Scientist: What surface does this nanobody cover on its target, the ribosomal processing cysteine protease Prp from Eubacteriales?

The target sequence is: MIKAVFAVKGEKFIGFTVKGHSGYAESGNDIICAGVSSALMLTVNTITDFFSVAADMDIRPDNEGYAKFRLKAPYVDDACTMIKSFYTHLTILEEEYGHIDVRTEQC

The starting binder is: QWQLVESGGGLVQAGGSLRLSCTASGFTLRNYWNGWYRQTAGNEREWVAFILLGGGTFYADSVKGRFTISRDNAKNTVYLQMNSLKPEDTAVYYCATFSYDGIFEASWGQGTPVTVSS

This is the structural model for those sequences.
């Protein structure tokens, strides 16, 4: 089970924490993990490399996978929208394939 | 076959500097996320630094201002410049590359030991 929790401040998506494994297939053959990780990498690369928006990131590969990403204030609208797009993408994957639990938390 | 080979570790006195290198073979390093991690006995690997596709860099708070990650695409190599070293920086340092197959699994090098004496 992949658990994804999106941090929301008011209406703005300002970050996420993604952890676990889908349990769908073996590592290297798990299309659900690959789909989640590809979308996560695209989101972070766009925000940091193309939007040049400041953020914090923590990735821990030694246990069940863990990735945390948080925008720094001020929360630039383009970056928040990109994170919301990632949230929407994961809700679609959750609905279509399962093995993902997507939630939001107000902060 | 993807391979990562670290080098540049050793013994250094507190306040000193070391430069670690990680050379990749079997793939193009800049096409992926690259990072440095470190590990002390009995603990999980601790993230140190990260470099993204476009060259953006991130650092753990414990090393900010002292360590610099960089990449030489022509040499297919990522570096960690470590300045103002402290005894608490003593660890085995690993480079990692994260493929699109999973953000939770990395390709790792064998590690290079760093000892900082007081």
């Amino acid at each position: 089970m992949i658990k994804a929790v999106f941090a929301v401040k008011g209406e703005k998506f300002i970050g996420f924490t993604v952890k676990g494994h889908s349990g769908y297939a073996e590592s290297g053959n798990d299309i659900i993990c690959a789909g989640v990780s590809s979308a996560l990498m695209l989101t972070v690369n766009t925000i940091t490399d193309f939007f040049s928006v400041a953020a914090d990131m923590d990735i821990r590969p030694d246990n069940e996978g863990y990735a945390k990403f948080r925008l720094k204030a001020p929360y630039v609208d383009d970056a928040c929208t990109m994170i919301k797009s990632f949230y929407t993408h994961l809700t679609i994957l959750e609905e279509e394939y399962g093995h993902i639990d997507v939630r939001t938390e107000q902060c | 076959q993807w391979q990562l080979v670290e080098s540049g570790g050793g013994l250094v006195q507190a306040g000193g500097s070391l430069r670690l290198s990680c050379t990749a073979s079997g793939f193009t390093l800049r096409n992926y996320w690259n990072g440095w991690y470190r590990q002390t006995a009995g603990n999980e690997r601790e993230w140190v630094a990260f470099i993204l596709l476009g060259g953006g860099t991130f650092y753990a708070d414990s090393v900010k201002g002292r360590f610099t990650i960089s990449r030489d695409n022509a040499k297919n190599t990522v570096y960690l410049q470590m300045n103002s070293l402290k005894p608490e920086d003593t660890a085995v340092y690993y480079c990692a590359t994260f493929s699109y197959d999973g953000i939770f699994e990395a390709s790792w090098g064998q590690g290079t030991p760093v000892t900082v004496s007081s």

Colleague: It covers a helical face of the target, from C33 to D49, and neighboring strands and loops carrying V18, M57, I59 and P61. Much of that surface is hydrophobic, with polar groups at S37, S38, N45 and D49. Numbering is sequential along each chain, not by an antibody scheme. All structures and outcomes here are computed, not measured.

Scientist: The first trial changes W to T at position 33 and F to T at position 104. Does that leave affinity intact?

Colleague: Binder W33 lies against target L40, M41, V44, M57 and I59 and hydrogen-bonds to N45, while binder F104 covers target V18, K19, G65 and Y66. No, predicted affinity drops sharply, and no reliable bound arrangement emerges. Threonine probably cannot replace so much aromatic surface, though the edits' effects cannot be separated. The start remains the running best.

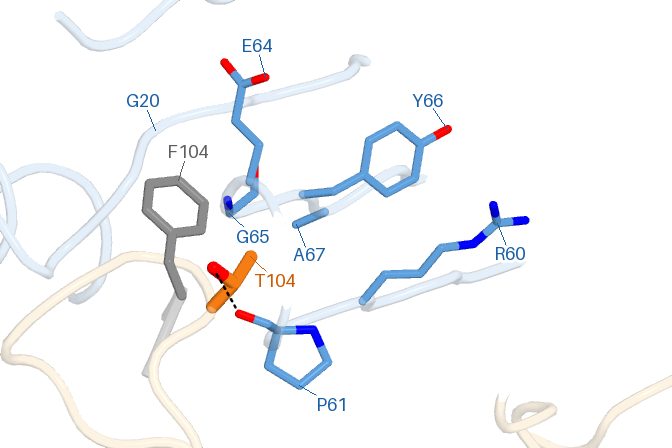
F to T at position 104 near target G20, G65 and Y66, with the old side chain gray, the new one orange and target residues blue. In every panel, a dashed line is a polar contact in that particular model; the text counts only contacts that most of the models share.

Scientist: Briefly: L to H at both positions 52 and 53, and binding?

Colleague: In CDR2, L52 only grazes the target around N45 and D49, and binder L53 rests on target N45. Essentially no predicted effect, so neither edit is kept. Both histidines hydrogen-bond to target N45, and H52 also to target D49, but binder W33, G54 and E105 lose their hydrogen bonds. The gains and losses may cancel.

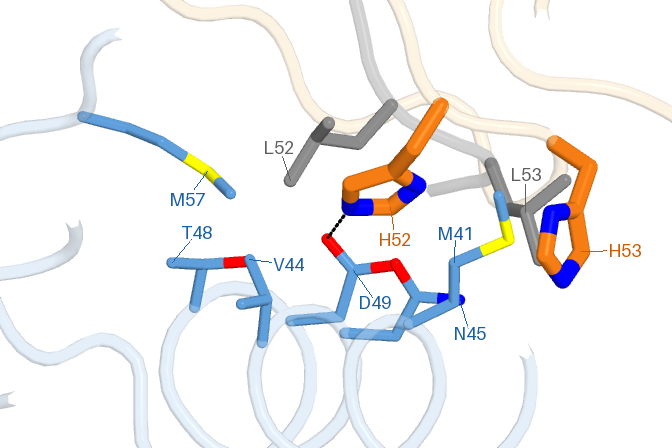
L to H at positions 52 and 53, near target N45, T48 and D49.

Scientist: Any binding benefit from I to F at position 103?

Colleague: I103, in CDR3, leans on target S37. No predicted benefit, no harm, and isoleucine stays. The ring reaches further, adding target V18, K19, C33, V36, L40 and G65. There seems to be room for a larger hydrophobic group, but touching more residues need not improve a design.

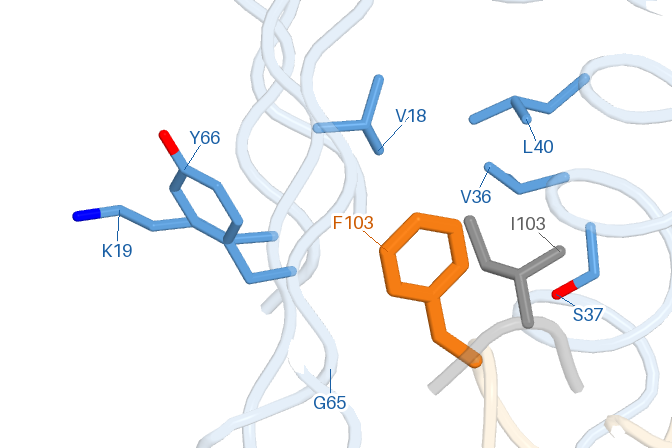
I to F at position 103, among target V18, V36, S37 and L40.

Scientist: Do L to A at position 52 and G to E at position 102 leave affinity intact?

Colleague: Binder L52 makes only glancing contact, and binder G102 just brushes target S37. Yes, predicted affinity is intact, but with no gain the running best stands. Alanine skims target N45 and D49, and glutamate skims C33 and S37, so probably little is lost or added at either site.

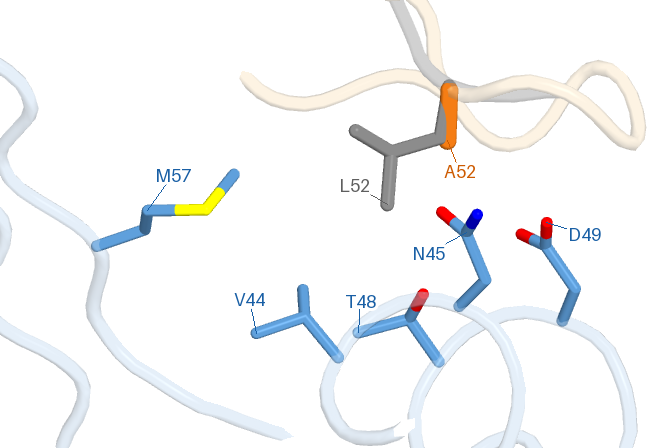
L to A at position 52, facing target N45, D49 and M57.

Scientist: What about binding with L to A at position 53, F to I at position 58 and F to K at position 98?

Colleague: The leucine touches target N45, binder F58 touches target T48, A55 and M57, and binder F98 sits on target I59 and P61. The set impairs predicted binding and is dropped. The binder's placement is too uncertain to describe. Smaller side chains and a charge beside a hydrophobic patch are both plausible causes.

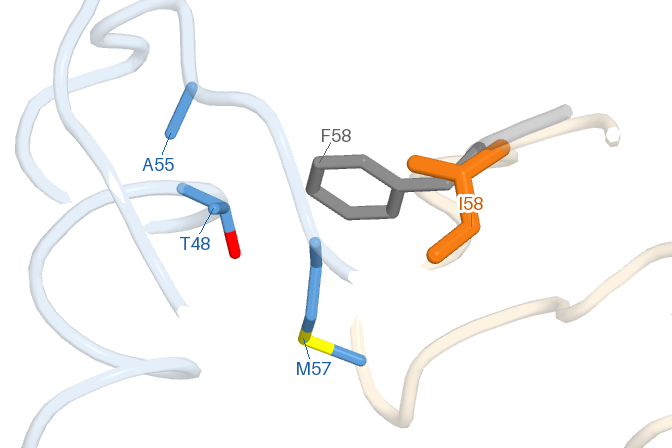
F to I at position 58, beside target T48, A55 and M57.

Scientist: Any benefit from F to W at position 98 with G to N at position 102?

Colleague: The phenylalanine covers target I59 and P61, and the glycine hardly reaches S37. Yes, a predicted benefit, and this becomes the running best. Tryptophan keeps the same partners, and asparagine meets target C33. Nearby, binder Y100 gains a hydrogen bond to target N45 and a backbone-to-backbone one with S38. Binder D101 reaches target A34, while binder W47 leaves target M57. The pair may seat CDR3 better along the helix, but neither edit can be credited alone.

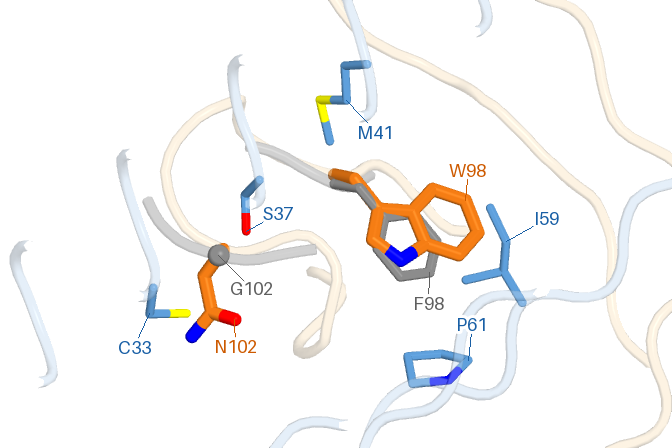
F to W at position 98 and G to N at position 102, with target C33, I59 and P61.

Scientist: Is affinity intact after L to R at position 52, Y to W at position 100 and N to Q at position 102?

Colleague: The leucine now touches target M57, the tyrosine S38, M41 and N45, and the asparagine C33. No, predicted affinity drops, and the edits are discarded. Arginine forms a salt bridge with target D49 and hydrogen-bonds to N45 and T48. However, tryptophan lacks the tyrosine's hydrogen bonds, and glutamine scarcely reaches target C33. The CDR3 losses may outweigh the new polar contacts.

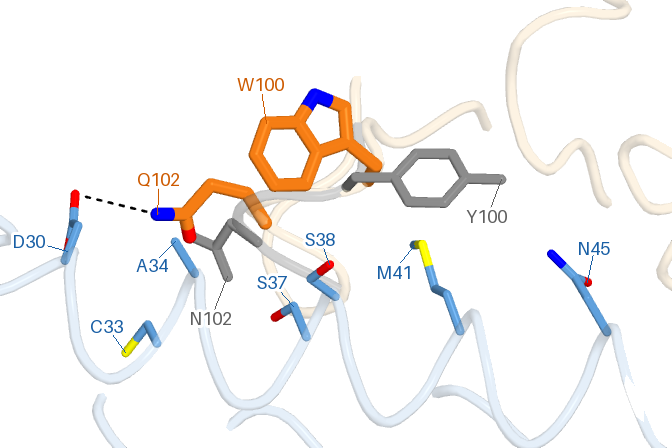
Y to W at position 100 and N to Q at position 102, along target C33, S38, M41 and N45.

Scientist: Briefly: L to K at position 53, G to Y at position 54, Y to L at position 100, and binding?

Colleague: Binder L53 rests on target N45, the glycine's backbone hydrogen-bonds to target D49, and the tyrosine engages target S38, M41 and N45. No clear predicted effect, so nothing carries forward. Binder Y54 keeps the backbone bond and lies against target D49 and F50, while binder K53 and L100 make little contact. The new ring may compensate for them.

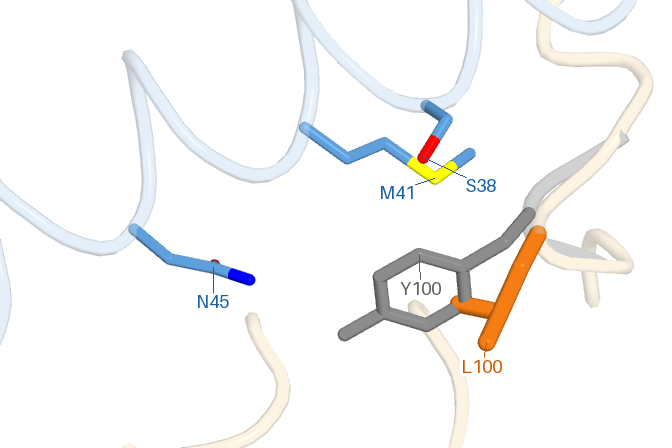
Y to L at position 100, near target S38, M41 and N45.

Scientist: Any binding benefit from D to T at position 101?

Colleague: The aspartate sits against target A34. Neither benefit nor harm is predicted, and the running best is unchanged. Threonine makes the same contact, suggesting that the charge matters little here.

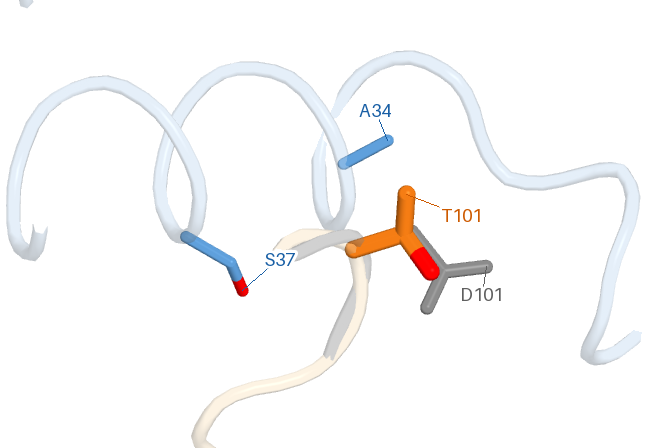
D to T at position 101, beside target A34 and S37.

Scientist: Does affinity stay intact with R to S at position 30, G to S at position 56 and, again, D to T at position 101?

Colleague: The arginine has no persistent partner, the glycine grazes target D49, and the aspartate touches target A34. Predicted affinity actually increases, and all three edits join the running best. Binder S56 hydrogen-bonds to target D49, threonine stays on A34, and binder S30 remains unengaged. Binder F104 also reaches target I2, while binder Y100 loses its bond to target N45. Since threonine alone is neutral, the new serine bond is a plausible contributor, though it is not isolated.

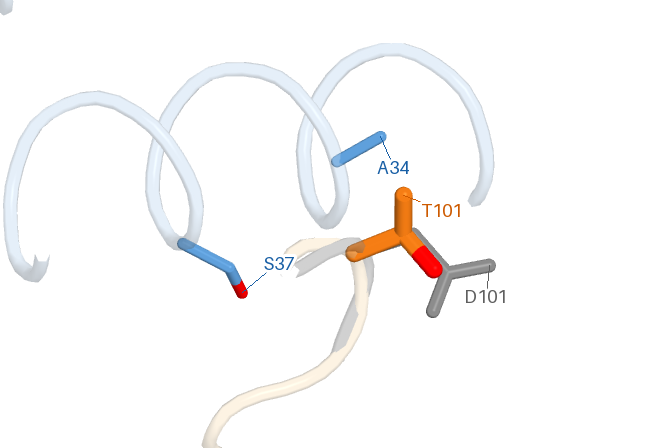
D to T at position 101, shown with target A34 and S37.

Scientist: L to F at position 52 with S to I at position 99: what happens to binding?

Colleague: The leucine contacts target M57, and the serine skims M41. Predicted binding is greatly impaired, so both edits are left behind. Phenylalanine touches target V44 and M57, and isoleucine still only skims M41. Binder F58 loses target M57, and binder E44 loses its hydrogen bond to target N63. Added bulk at either site may disturb the fit.

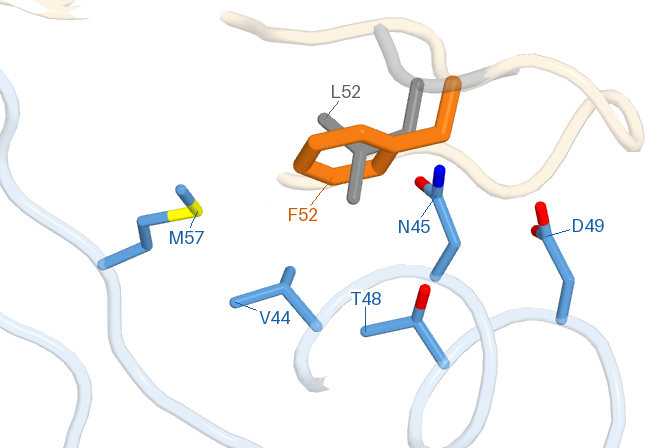
L to F at position 52, near target V44, T48 and M57.

Scientist: Any benefit from Y to V at position 100 and I to T at position 103?

Colleague: Both old residues touch target M41. The tyrosine's backbone bonds to target S38, and the isoleucine's to S37. No benefit: the pair is a predicted liability and is dropped. Those contacts survive, and threonine adds a hydrogen bond to target S37. Yet binder N102 leaves target C33, binder E44 leaves target N63, and binder W33 loosens against target N45. Smaller side chains may support the interface less well.

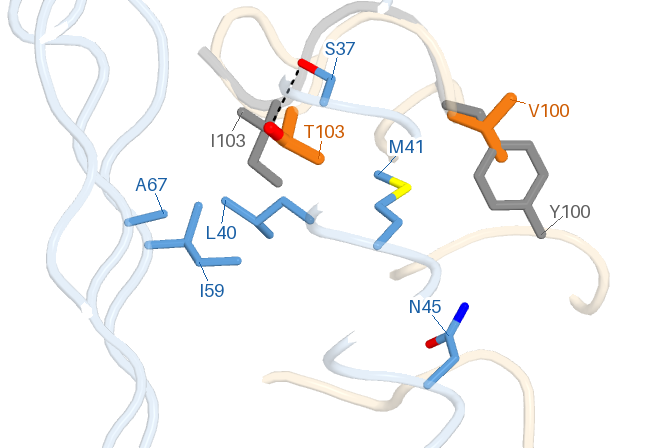
Y to V at position 100 and I to T at position 103, with target S37, M41 and I59.

Scientist: Do N to F at position 102 and F to W at position 104 leave affinity intact?

Colleague: Binder N102 touches target C33, and binder F104 nestles among target I2, V18, K19, G20, C33 and G65. No, computed affinity falls steeply, and neither edit is kept. The new phenylalanine still meets target C33. Tryptophan retains only target V18 and G65, adding V36 and S37, and binder W33, T101 and A106 each lose contact with a partner. The larger rings may push CDR3 out of place.

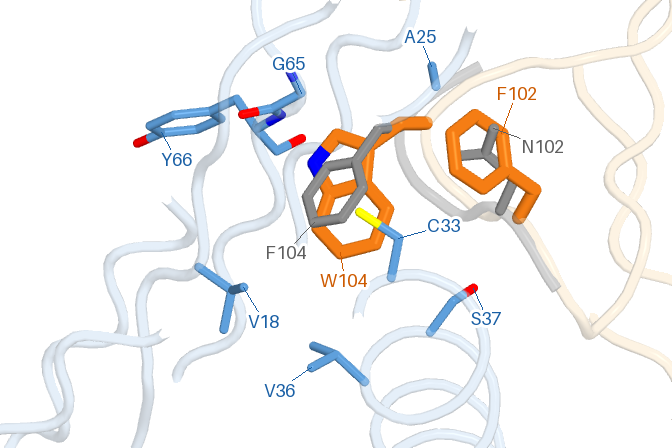
N to F at position 102 and F to W at position 104, near target V18, C33, V36 and G65.

Scientist: Briefly: L to Q at position 53, I to K at position 103, and binding?

Colleague: The leucine lies on target N45, and the isoleucine on S37 and M41. The pair impairs predicted binding, and the running best stands. Glutamine hydrogen-bonds to target N45, but lysine loses M41 and the backbone bond to S37. A charge probably suits this partly hydrophobic site poorly, although glutamine may share the blame.

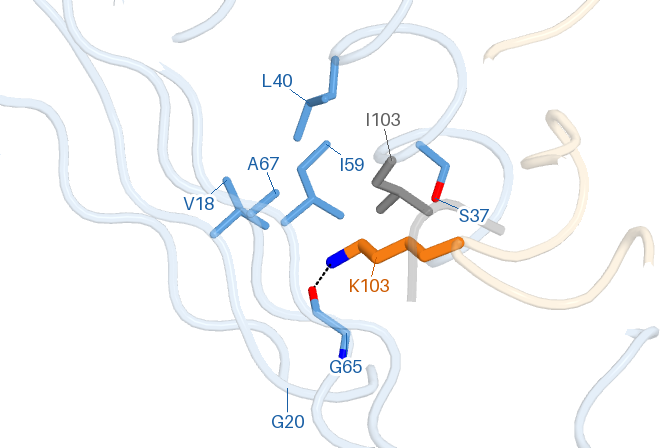
I to K at position 103, near target S37, L40 and I59.

Scientist: Any binding benefit from N to M at position 34?

Colleague: This CDR1 asparagine has no lasting contact with the target. Yes, a predicted benefit, and methionine enters the running best. It has no lasting contact either, and binder W33 merely eases off target N45 while keeping its hydrogen bond. The contacts don't explain the gain, though better packing within the nanobody is one possibility.

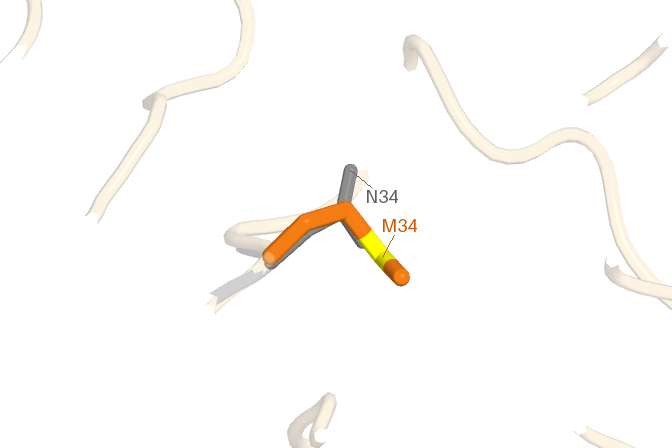
N to M at position 34, with no target residue close enough to be drawn.

Scientist: Is affinity intact after Y to H at position 100 and I to R at position 103?

Colleague: The tyrosine engages target S38 and M41, and the isoleucine S37, M41 and I59. No, predicted affinity drops greatly, and both edits are discarded. Histidine keeps target M41, but arginine only brushes C33, S37 and G65, and both backbone hydrogen bonds disappear. As with lysine, a charge at position 103 may be the trouble, though histidine could contribute.

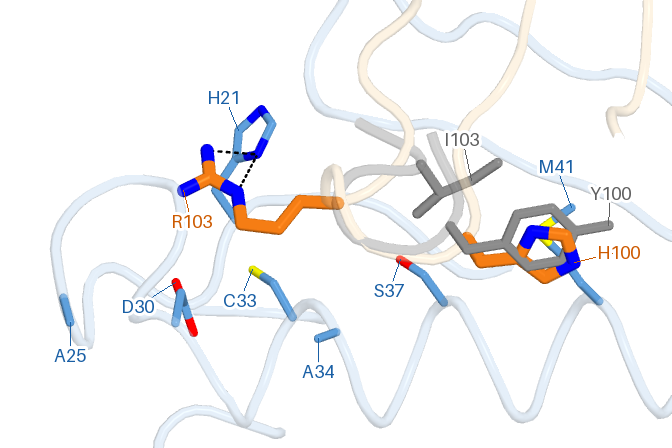
Y to H at position 100 and I to R at position 103, with the old binder laid onto the new pose near target C33, S37 and M41.

Scientist: Which design is best overall?

Colleague: The one that gains methionine at position 34, which is predicted to bind far better than the start. It also carries R to S at position 30, G to S at position 56, F to W at position 98, D to T at position 101 and G to N at position 102.

Its sequence is: QWQLVESGGGLVQAGGSLRLSCTASGFTLSNYWMGWYRQTAGNEREWVAFILLGGSTFYADSVKGRFTISRDNAKNTVYLQMNSLKPEDTAVYYCATWSYTNIFEASWGQGTPVTVSS

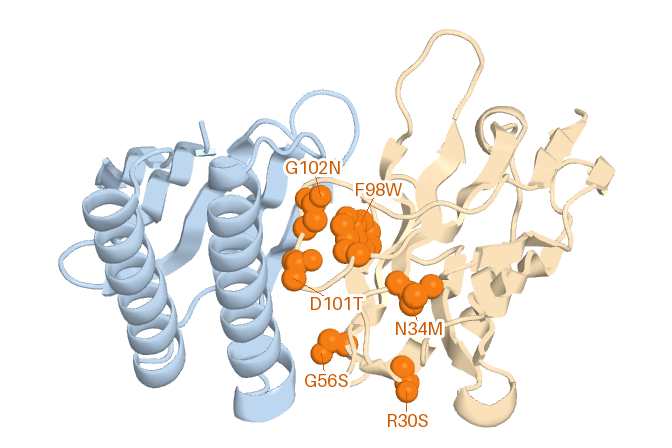
The whole final complex, with the target pale blue, the binder pale orange and the side chains that differ from the start as orange spheres.

Scientist: So what does this target want from a binder?

Colleague: The predictions favor aromatic cover for its hydrophobic surface: binder W33, F50, F58 and W98 around target M57 and I59, and binder F104 by target V18. Along the helix, they favor binder Y100 and a hydrophobic residue at position 103, with backbone bonds to target S38 and S37, and a compact binder N102 against target C33. Polar partners complete the interface, with binder S56, E44 and R45 meeting target D49, N63 and D62, respectively. Methionine is favored at position 34 without steady target contact.

The predictions argue against shrinking the main aromatics, putting polar or charged side chains at position 103, and adding bulk at positions 52, 99, 102 and 104. Those cautions come from combined edits, so the cost at any one position remains uncertain.